A three-helix minibinder against a plant RNase H type-1 domain

The target is an RNase H type-1 domain-containing protein from Brassiceae, a member of a fold family known for cutting the RNA strand of RNA-DNA hybrids. The sequence used may be one domain of the full protein.

Target sequence: MSLQTPTPFVTCKTGAAWNKSSNKAGLAWVFIEITDAKKNQGSMTQDLVTSPLIAEALALRSGLVSAADMNLTQIHIFSDNSTLIRAINNDMQIKEIYEIITNIQQIASAFVDISFSHLSRNFNSEADTLAKNAIATLVVSDPLMRGTWT

The binder is a minibinder of 69 residues.

Starting binder sequence: LSARRIINLLKDAIYYLEQGMSLKETYNYLKKNEKIPPKDRAQLKEHLFVFFIPDGDETIEEVFGDDDD

Co-folded model of the target and the binder:
């Protein structure tokens, strides 16, 4: 008799692309289900983002919210921003992102099995590319940026 | 391989890759050190491949070889 877990385990890589001139960010997340290695992903844009650290924190929060919306309870989240990961794990306190971290931790409390780990940027290229593509699409829509395409 | 064990193997793999090992070297080390039975080795290769190799960059044969194990 084998044990079966009805609830899938997922990994989640997150990434962000911050555009300093517009204060906008692309946010992205990539899920991999552990049992069958299937990928699922999402991205969005965010206005009023004033630093790359804020962008990275919002991307991680967005991935976690997406997981909660899918009723996942077992997730292992990876970011290439070590400052963010250390802040979430209470290794340090970062005033700039304090409210975002508090919100992440509140959402995380509903998960049965959750972790936040660093992953070198070399292994996070899919999330980074997704985030860049999200912001690149927004740039194409901006009338000012259209004038620079020659 | 259980979901928990796969997660732990992925986290161990991150450590070894960051120390400079290749993904192939990491697989061979984990296989030996964690005593991964032959029936589970294809599954381990697939999880390492999917997690660390971007879509379209390489094939599983290019990373691990098609006759390894």
């Amino acid at each position: 008799m084998s044990l079966q877990t009805p609830t899938p385990f997922v990994t989640c890589k997150t990434g962000a692309a911050w555009n300093k001139s517009s204060n906008k960010a692309g946010l992205a997340w990539v899920f991999i289900e552990i049992t069958d290695a299937k990928k699922n992903q999402g991205s969005m844009t965010q206005d009023l983002v004033t630093s790359p650290l804020i962008a990275e924190a919002l991307a991680l929060r967005s991935g976690l919210v997406s997981a909660a919306d899918m009723n996942l309870t077992q997730i292992h989240i990876f970011s290439d921003n070590s400052t963010l990961i250390r802040a979430i794990n209470n290794d340090m306190q970062i005033k700039e992102i304090y409210e975002i971290i508090t919100n992440i931790q509140q959402i995380a409390s509903a998960f049965v099995d959750i972790s936040f780990s660093h992953l070198s940027r070399n292994f996070n290229s899919e999330a980074d590319t997704l985030a860049k593509n999200a912001i690149a699409t927004l740039v194409v829509s901006d009338p000012l940026m259209r004038g620079t395409w020659t | 391989l259980s979901a928990r064990r796969i997660i732990n193997l992925l986290k161990d793999a991150i450590y070894y890759l960051e120390q400079g090992m290749s993904l192939k070297e990491t697989y061979n080390y984990l296989k030996k050190n964690e005593k991964i039975p032959p029936k589970d080795r294809a599954q381990l290769k697939e999880h390492l491949f999917v997690f660390f190799i971007p879509d379209g960059d390489e094939t599983i044969e290019e990373v691990f070889g098609d006759d390894d194990d």

Every structure and outcome below is computed, not measured: the effect of each change is inferred from how a structure prediction model judges the interface, and whether any design binds in reality is unknown.

The site on the target is a mostly nonpolar strand surface with charged residues around it. Target residues Phe9, Ile32, Ile34, Ala37 and Phe78 supply much of the greasy area, Phe123 lies in a loop at one end, and Lys39, Asp113 and Glu126 bring charge. The binder covers this surface with helix 1 and helix 3. From helix 1, Ala3, Ile6 and Ile7 sit around target Phe9, Ile34 and His76, Arg4 forms a salt bridge with target Asp113, Ile14 meets Phe78 and Leu119, and Leu17 meets Phe123. From helix 3, His47, Val50 and Phe51 cover the strands, while Phe52 reaches Phe123. Just beyond, binder Asp55 pairs with target Lys39, though it also lies close to the like-charged Glu126. Each step below is compared with the incumbent, the best design so far, and replaces it only if it is predicted to be better.

The first step combines four swaps: Arg4Ser, Ile7Ala and Lys11Leu on helix 1, and Glu46Arg on helix 3. Together they are expected to weaken binding greatly, and the starting design remains the incumbent. Arg4 gives up its salt bridge with target Asp113, and Ser4 only grazes Phe9. Ala7 keeps His76 but exchanges Ile34 for Phe9, and Leu11 stays on Phe78 without the hydrogen bond that Lys11 makes to Ser115. Arg46 gains a hydrogen bond to the backbone of target Asp36. The lost polar pairings may outweigh that gain, but the four effects cannot be separated.

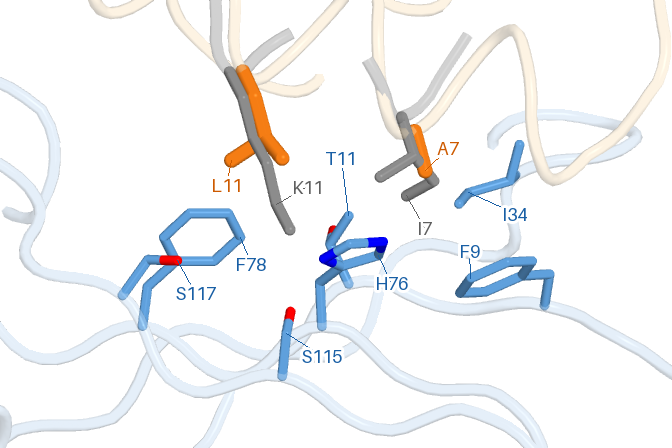
Close-up of Ile7Ala and Lys11Leu, with the old side chains in gray, the new ones in orange and target residues, including Phe9, Ile34, His76, Phe78 and Ser115, in blue. These views use one predicted model apiece and draw its polar contacts as dashes; the discussion ignores those that don't recur across predictions.

The next step is a single swap in the middle of helix 1, Leu10Phe. Provided Leu10Phe is present, the binder's hold on the target is predicted to loosen greatly, so the swap is dropped. Leu10 has only slight contact with target Thr11 and Ile34, whereas Phe10 rests firmly on both. Elsewhere, though, Lys11 loses its hydrogen bond to Ser115, His47 loses Ala37 and Val50 loses Lys39. The larger ring probably buys its own contact at its neighbors' expense.

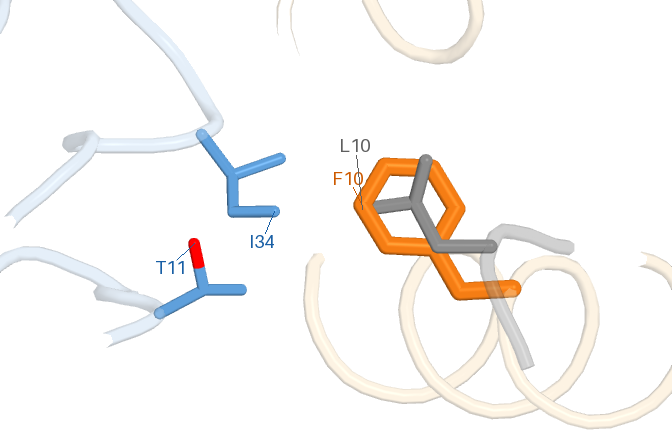
Close-up of Leu10Phe with target residues Thr11 and Ile34.

Toward the far end of helix 1, the following step makes one swap, Glu18Thr. This variant behaves as a badly compromised binder in the prediction, and the incumbent stands. The side chain of Glu18 hydrogen-bonds to the backbone of target Ser120 and lies against that residue. Thr18 is shorter and uncharged and has little contact left there, which plausibly accounts for the loss.

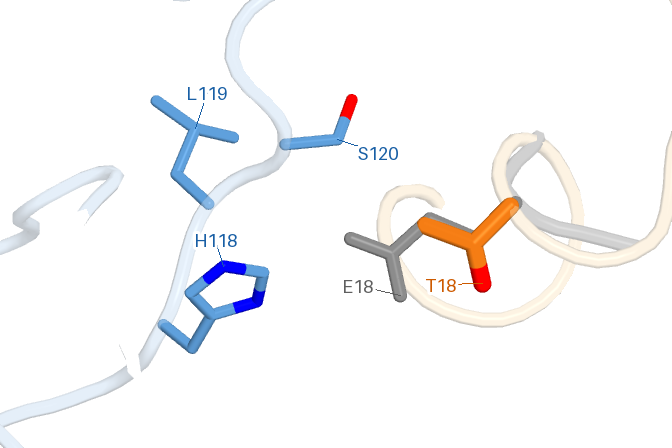
Close-up of Glu18Thr with target residues His118, Leu119 and Ser120.

Four swaps then come together: Ala3Ile at the start of helix 1, Val50Leu on helix 3, and Ile53Arg and Asp55Trp in the loop after it. Versus the incumbent, this combination is predicted to bind far worse, and it is not carried forward. The model does not settle on a placement for the variant, so only the old contacts can be discussed. Ala3 touches target Phe9 and Ile34, Val50 covers Ile32, Ala37 and Lys39, and Ile53 has no lasting contact. Trp55 cannot replace the negative charge that Asp55 offers Lys39, which may contribute, but no single swap can be blamed.

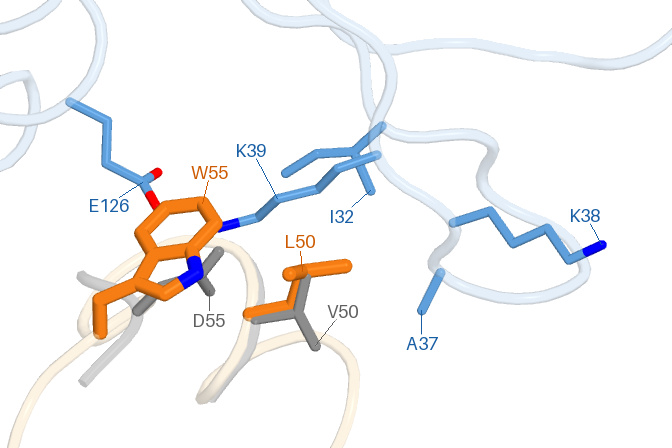
Close-up of Val50Leu and Asp55Trp, laid onto the earlier design's pose, with target residues Ile32, Ala37, Lys39 and Glu126.

Another group of four follows: Ala3Ser and Ile6Val on helix 1, Phe52Met on helix 3 and Ile53Tyr in the loop. Bearing these substitutions, the binder is predicted to bind the target much less strongly, and the incumbent is kept. Ser3 and Val6 hold the same target residues as before, and Tyr53, like Ile53, finds no steady partner. Met52, however, has little left of the contact with Phe123, and Asp55 loses its salt bridge with Lys39 while Pro54 gains contact with Glu126. The loss of an aromatic side chain facing Phe123 is one possible cause among several.

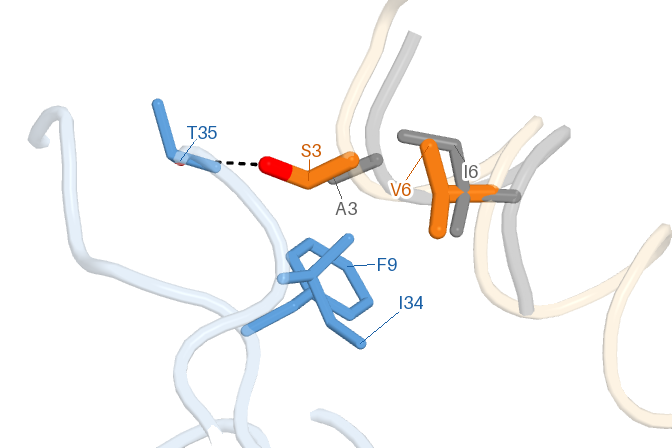
Close-up of Ala3Ser and Ile6Val with target residues Phe9, Ile34 and Thr35.

The next combination is Leu10Ile on helix 1, Glu46Gln and His47Tyr on helix 3, and Asp57His in the loop. The four-swap variant is one to keep: it is predicted to bind better, and it becomes the incumbent. Ile10 now rests on target Phe9, and Ile7 gains Phe78. Tyr47 gives up the hydrogen bond from His47 to the backbone of Ile34, as well as contact with Ala37, but covers Ile34 and Thr35. Gln46 has only a slight hold on Ala37, Val50 loses Lys39, and residue 57 has no steady contact before or after. Better nonpolar cover around Phe9 and Phe78 may explain the gain, though the credit cannot be divided.

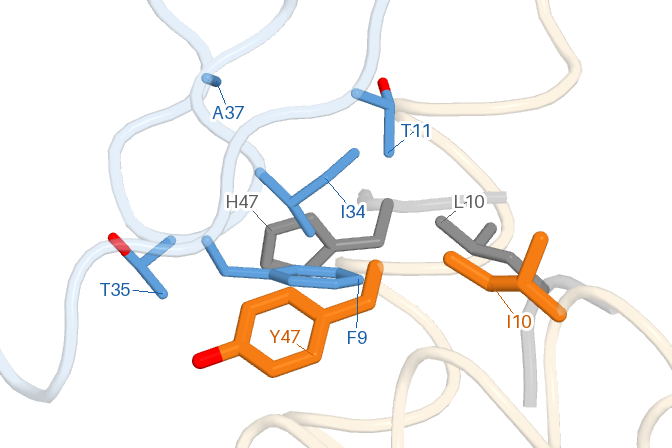
Close-up of His47Tyr and Leu10Ile with target residues Phe9, Thr11, Ile34, Thr35 and Ala37.

On this new background, Arg4Ala is tried alone near the start of helix 1. It is expected to leave binding about as it is, so the incumbent keeps Arg4. The salt bridge with target Asp113 disappears, and Ala4 finds no steady partner. The pairing therefore seems to add little here, perhaps because the nonpolar contacts carry most of the interface.

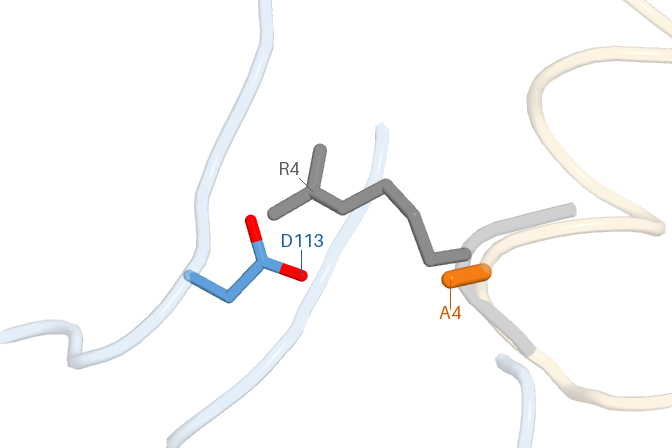
Close-up of Arg4Ala with target residue Asp113.

One residue earlier, the next swap is Ala3Lys. Provided it is present, the binder's hold on the target is predicted to stay about the same, and the swap is not adopted. Lys3 keeps the contact with Phe9 and adds a hydrogen bond to the backbone of target Thr7. That extra polar contact brings no visible benefit, and the contacts do not say why.

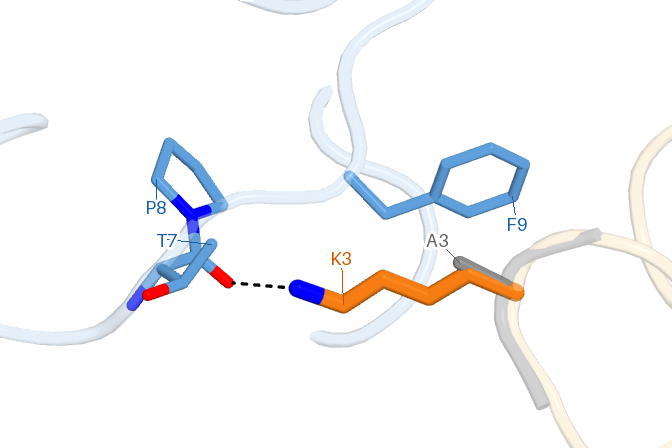
Close-up of Ala3Lys with target residues Thr7, Pro8 and Phe9.

Near the end of helix 1, Leu17Phe is then tested alone. The variant behaves as a compromised binder in the model, so Leu17 stays. Both side chains lie against target Phe123, and the listed contacts do not explain the drop. The larger ring may simply fit less well in this spot.

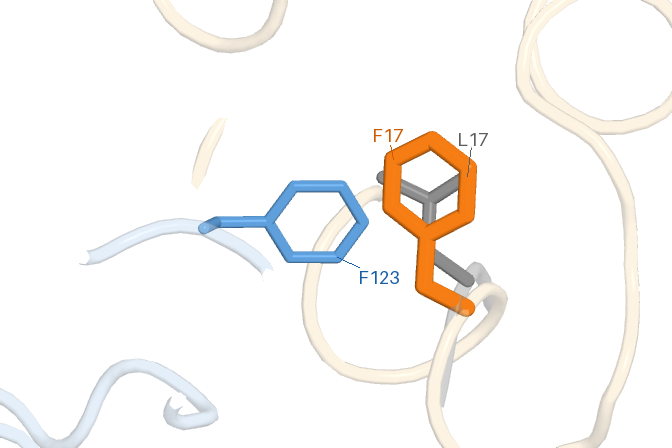
Close-up of Leu17Phe with target residue Phe123.

Four swaps are next made at once: Ile6Asn, Lys11Leu and Leu17Arg on helix 1, and Tyr47Phe on helix 3. Versus the incumbent, the combination is predicted to bind far worse, and it is set aside. Several contacts actually grow: Phe47 spreads over Ile32, Glu33, Ile34 and Ala37, Gln43 bonds to the backbone of Thr35, and Leu11 reaches His76 and Phe78. Against that, Lys11 no longer bonds to Ser115, Asn6 moves from Phe9 to Ile34, Ile7 loses Phe78, and Arg17 sets a charge against Phe123. Placing polar groups in greasy surroundings is a likely cost, but the share of each swap is unknown.

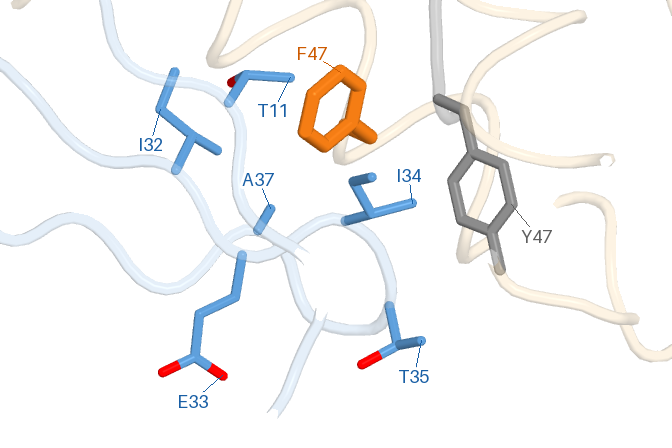
Close-up of Tyr47Phe with target residues Thr11, Ile32, Glu33, Ile34, Thr35 and Ala37.

The following step returns to helix 1 with Ile7Phe alone. Bearing this substitution, the binder is predicted to bind the target with about unchanged strength, and Ile7 is retained. Phe7 keeps Phe9 and His76 but loses Phe78, while Lys11 shifts its hydrogen bond from Ser115 to Ser117. Both residues at position 7 are nonpolar, and the small gains and losses appear to cancel.

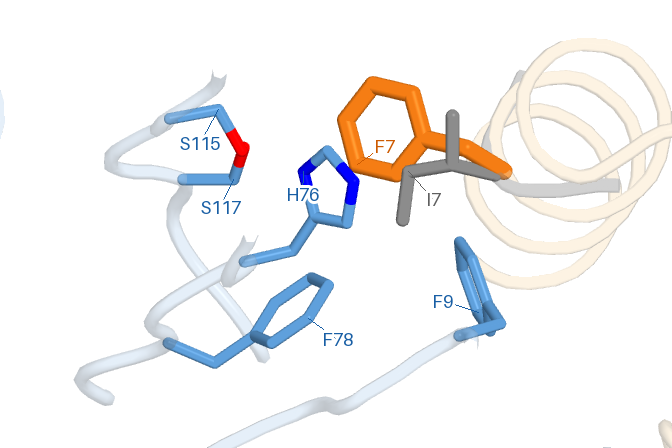
Close-up of Ile7Phe with target residues Phe9, His76, Phe78, Ser115 and Ser117.

Tyr47Leu, on helix 3, comes next as a single swap. It is another to keep: the variant is predicted to bind better and becomes the incumbent. Tyr47 lies against target Ile34 and Thr35; Leu47 covers Ile34 and Ala37 instead. Phe51 also gains Ile32, and the backbone of Asp55 gains a hydrogen bond to Glu126, although Ile7 loses Phe78 and Lys11 loses its bond to Ser115. A fully nonpolar side chain probably suits the greasy pair Ile34 and Ala37 better than one with a hydroxyl group.

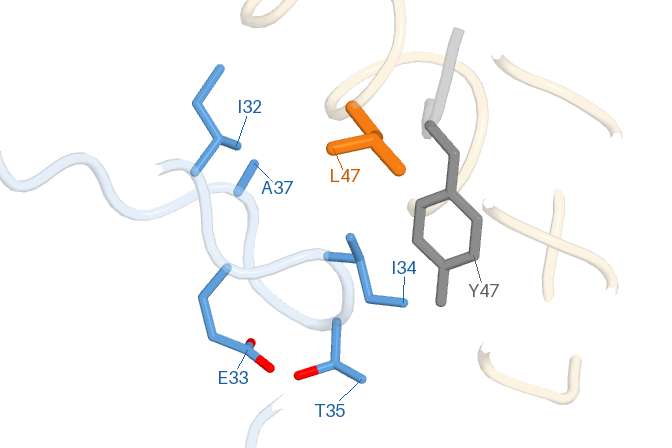
Close-up of Tyr47Leu with target residues Ile32, Glu33, Ile34, Thr35 and Ala37.

From this design, four swaps are made together: Arg4Lys and Glu18Val on helix 1, Phe52Asp on helix 3 and Pro54Met in the loop. They are expected to weaken binding greatly, and the incumbent is unchanged. The variant has no reliable placement, so its new contacts are unknown. In the incumbent, Arg4 pairs with Asp113, Glu18 only skims Ser120 and Phe123, Phe52 lies on Phe123, and Pro54 touches Glu126. A charged Asp52 is poorly matched to aromatic Phe123, which may matter, though the swaps are not separated.

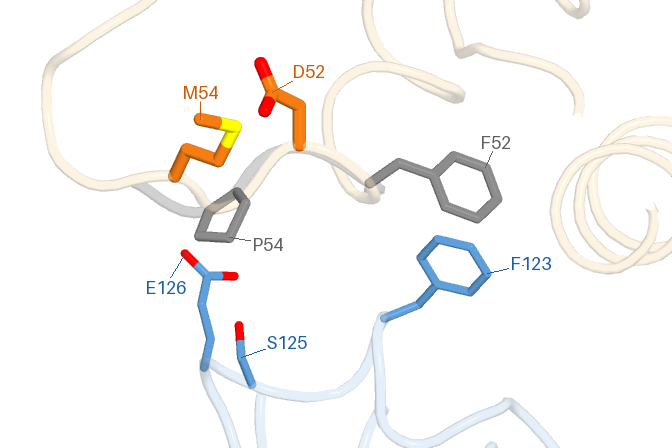
Close-up of Pro54Met and Phe52Asp, laid onto the earlier design's pose, with target residues Phe123, Ser125 and Glu126.

Ala3Val, at the start of helix 1, follows on its own. Provided it is present, the binder's hold on the target is predicted to loosen greatly, and Ala3 is kept. Val3 retains Phe9 and adds Ile34, and Ile7 gains Ile34 too. The contacts therefore do not explain the result, which shows that more contact need not mean better predicted binding.

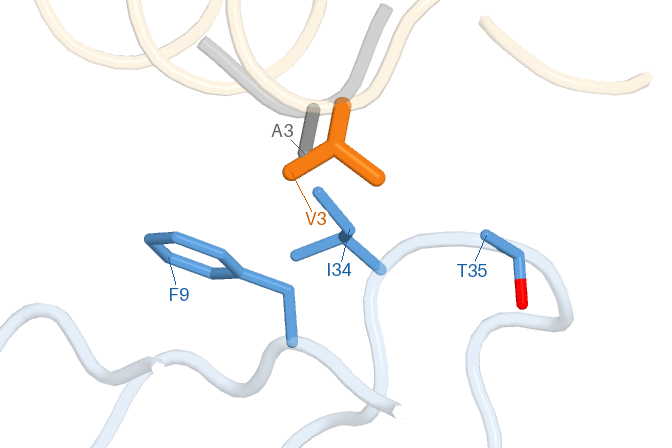
Close-up of Ala3Val with target residues Phe9, Ile34 and Thr35.

The neighboring residue is then changed by Arg4Trp. This variant behaves as a compromised binder in the prediction and is not carried forward. Arg4 loses its salt bridge with Asp113, and Trp4 gains no steady contact. As Ala4 also lacks the salt bridge yet comes out level, the trouble more likely lies in the bulky, nonpolar ring beside an acidic residue.

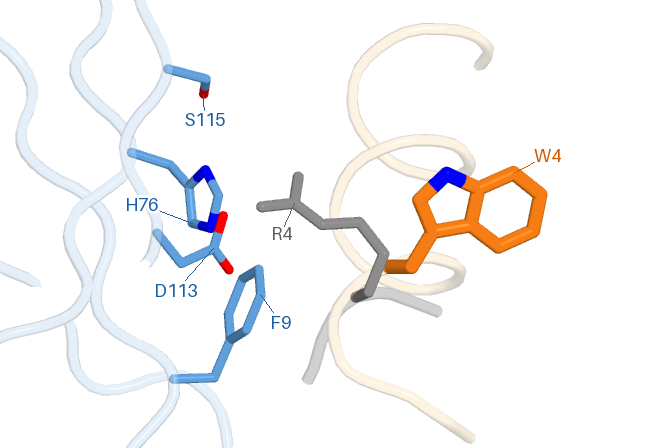
Close-up of Arg4Trp with target residues Phe9, His76, Asp113 and Ser115.

The last step is Phe51His, in the middle of helix 3. Versus the incumbent, it is predicted to bind far worse, and Phe51 remains. Phe51 covers target Thr11, Lys13, Ile32 and Phe78, and its backbone hydrogen-bonds to Lys13. The model gives no dependable placement for His51, but a smaller, more polar ring is probably a poor substitute in this nonpolar center.

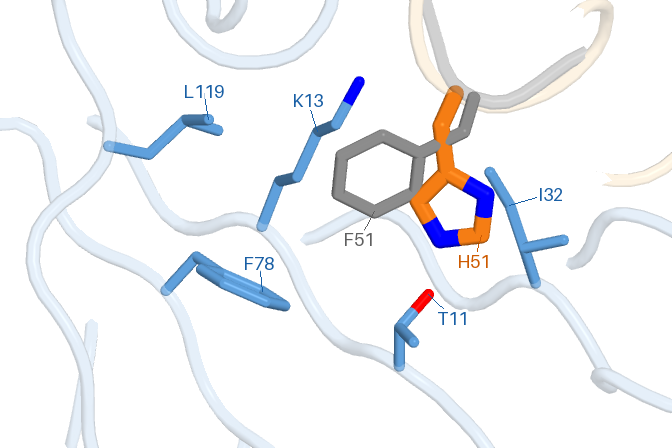
Close-up of Phe51His, laid onto the earlier design's pose, with target residues Thr11, Lys13, Ile32, Phe78 and Leu119.

The overall best is thus the design that carries Leu10Ile, Glu46Gln, His47Leu and Asp57His relative to the start, and it is predicted to bind better than the starting design.

Final binder sequence: LSARRIINLIKDAIYYLEQGMSLKETYNYLKKNEKIPPKDRAQLKQLLFVFFIPDGHETIEEVFGDDDD

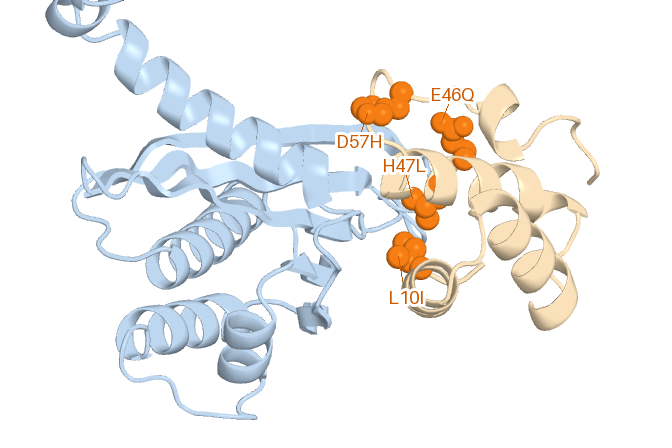
The whole final complex, with the target in pale blue, the binder in pale orange and the side chains that differ from the start as orange spheres.

Taken together, the predictions favor a binder that sets two nonpolar helix faces against this target. Position 51 carries the center and favors a large aromatic side chain, since histidine alone is costly there. Position 47 favors a compact nonpolar residue over Ile34 and Ala37: leucine improves on tyrosine in a clean comparison, while phenylalanine appears only in a losing group. At position 17, leucine is preferred to phenylalanine against Phe123, and arginine is seen only in a losing group. Position 7 accepts isoleucine or phenylalanine, and position 10 is harmed by phenylalanine, while isoleucine there belongs to a winning group.

Position 3 tolerates alanine or lysine but not valine, for reasons the contacts leave open. At position 4, the salt bridge with Asp113 looks dispensable, yet tryptophan is best avoided. Glu18 is worth keeping, because threonine alone is costly in the starting design, although the contact of Glu18 with Ser120 is weaker in later designs. Phe52 against Phe123, Val50 over Ile32 and Ala37, and Asp55 beside Lys39 are sensible to retain, but their replacements were tried only in groups, so that advice is tentative. Above all, the predictions warn against bulk added merely to gain contacts.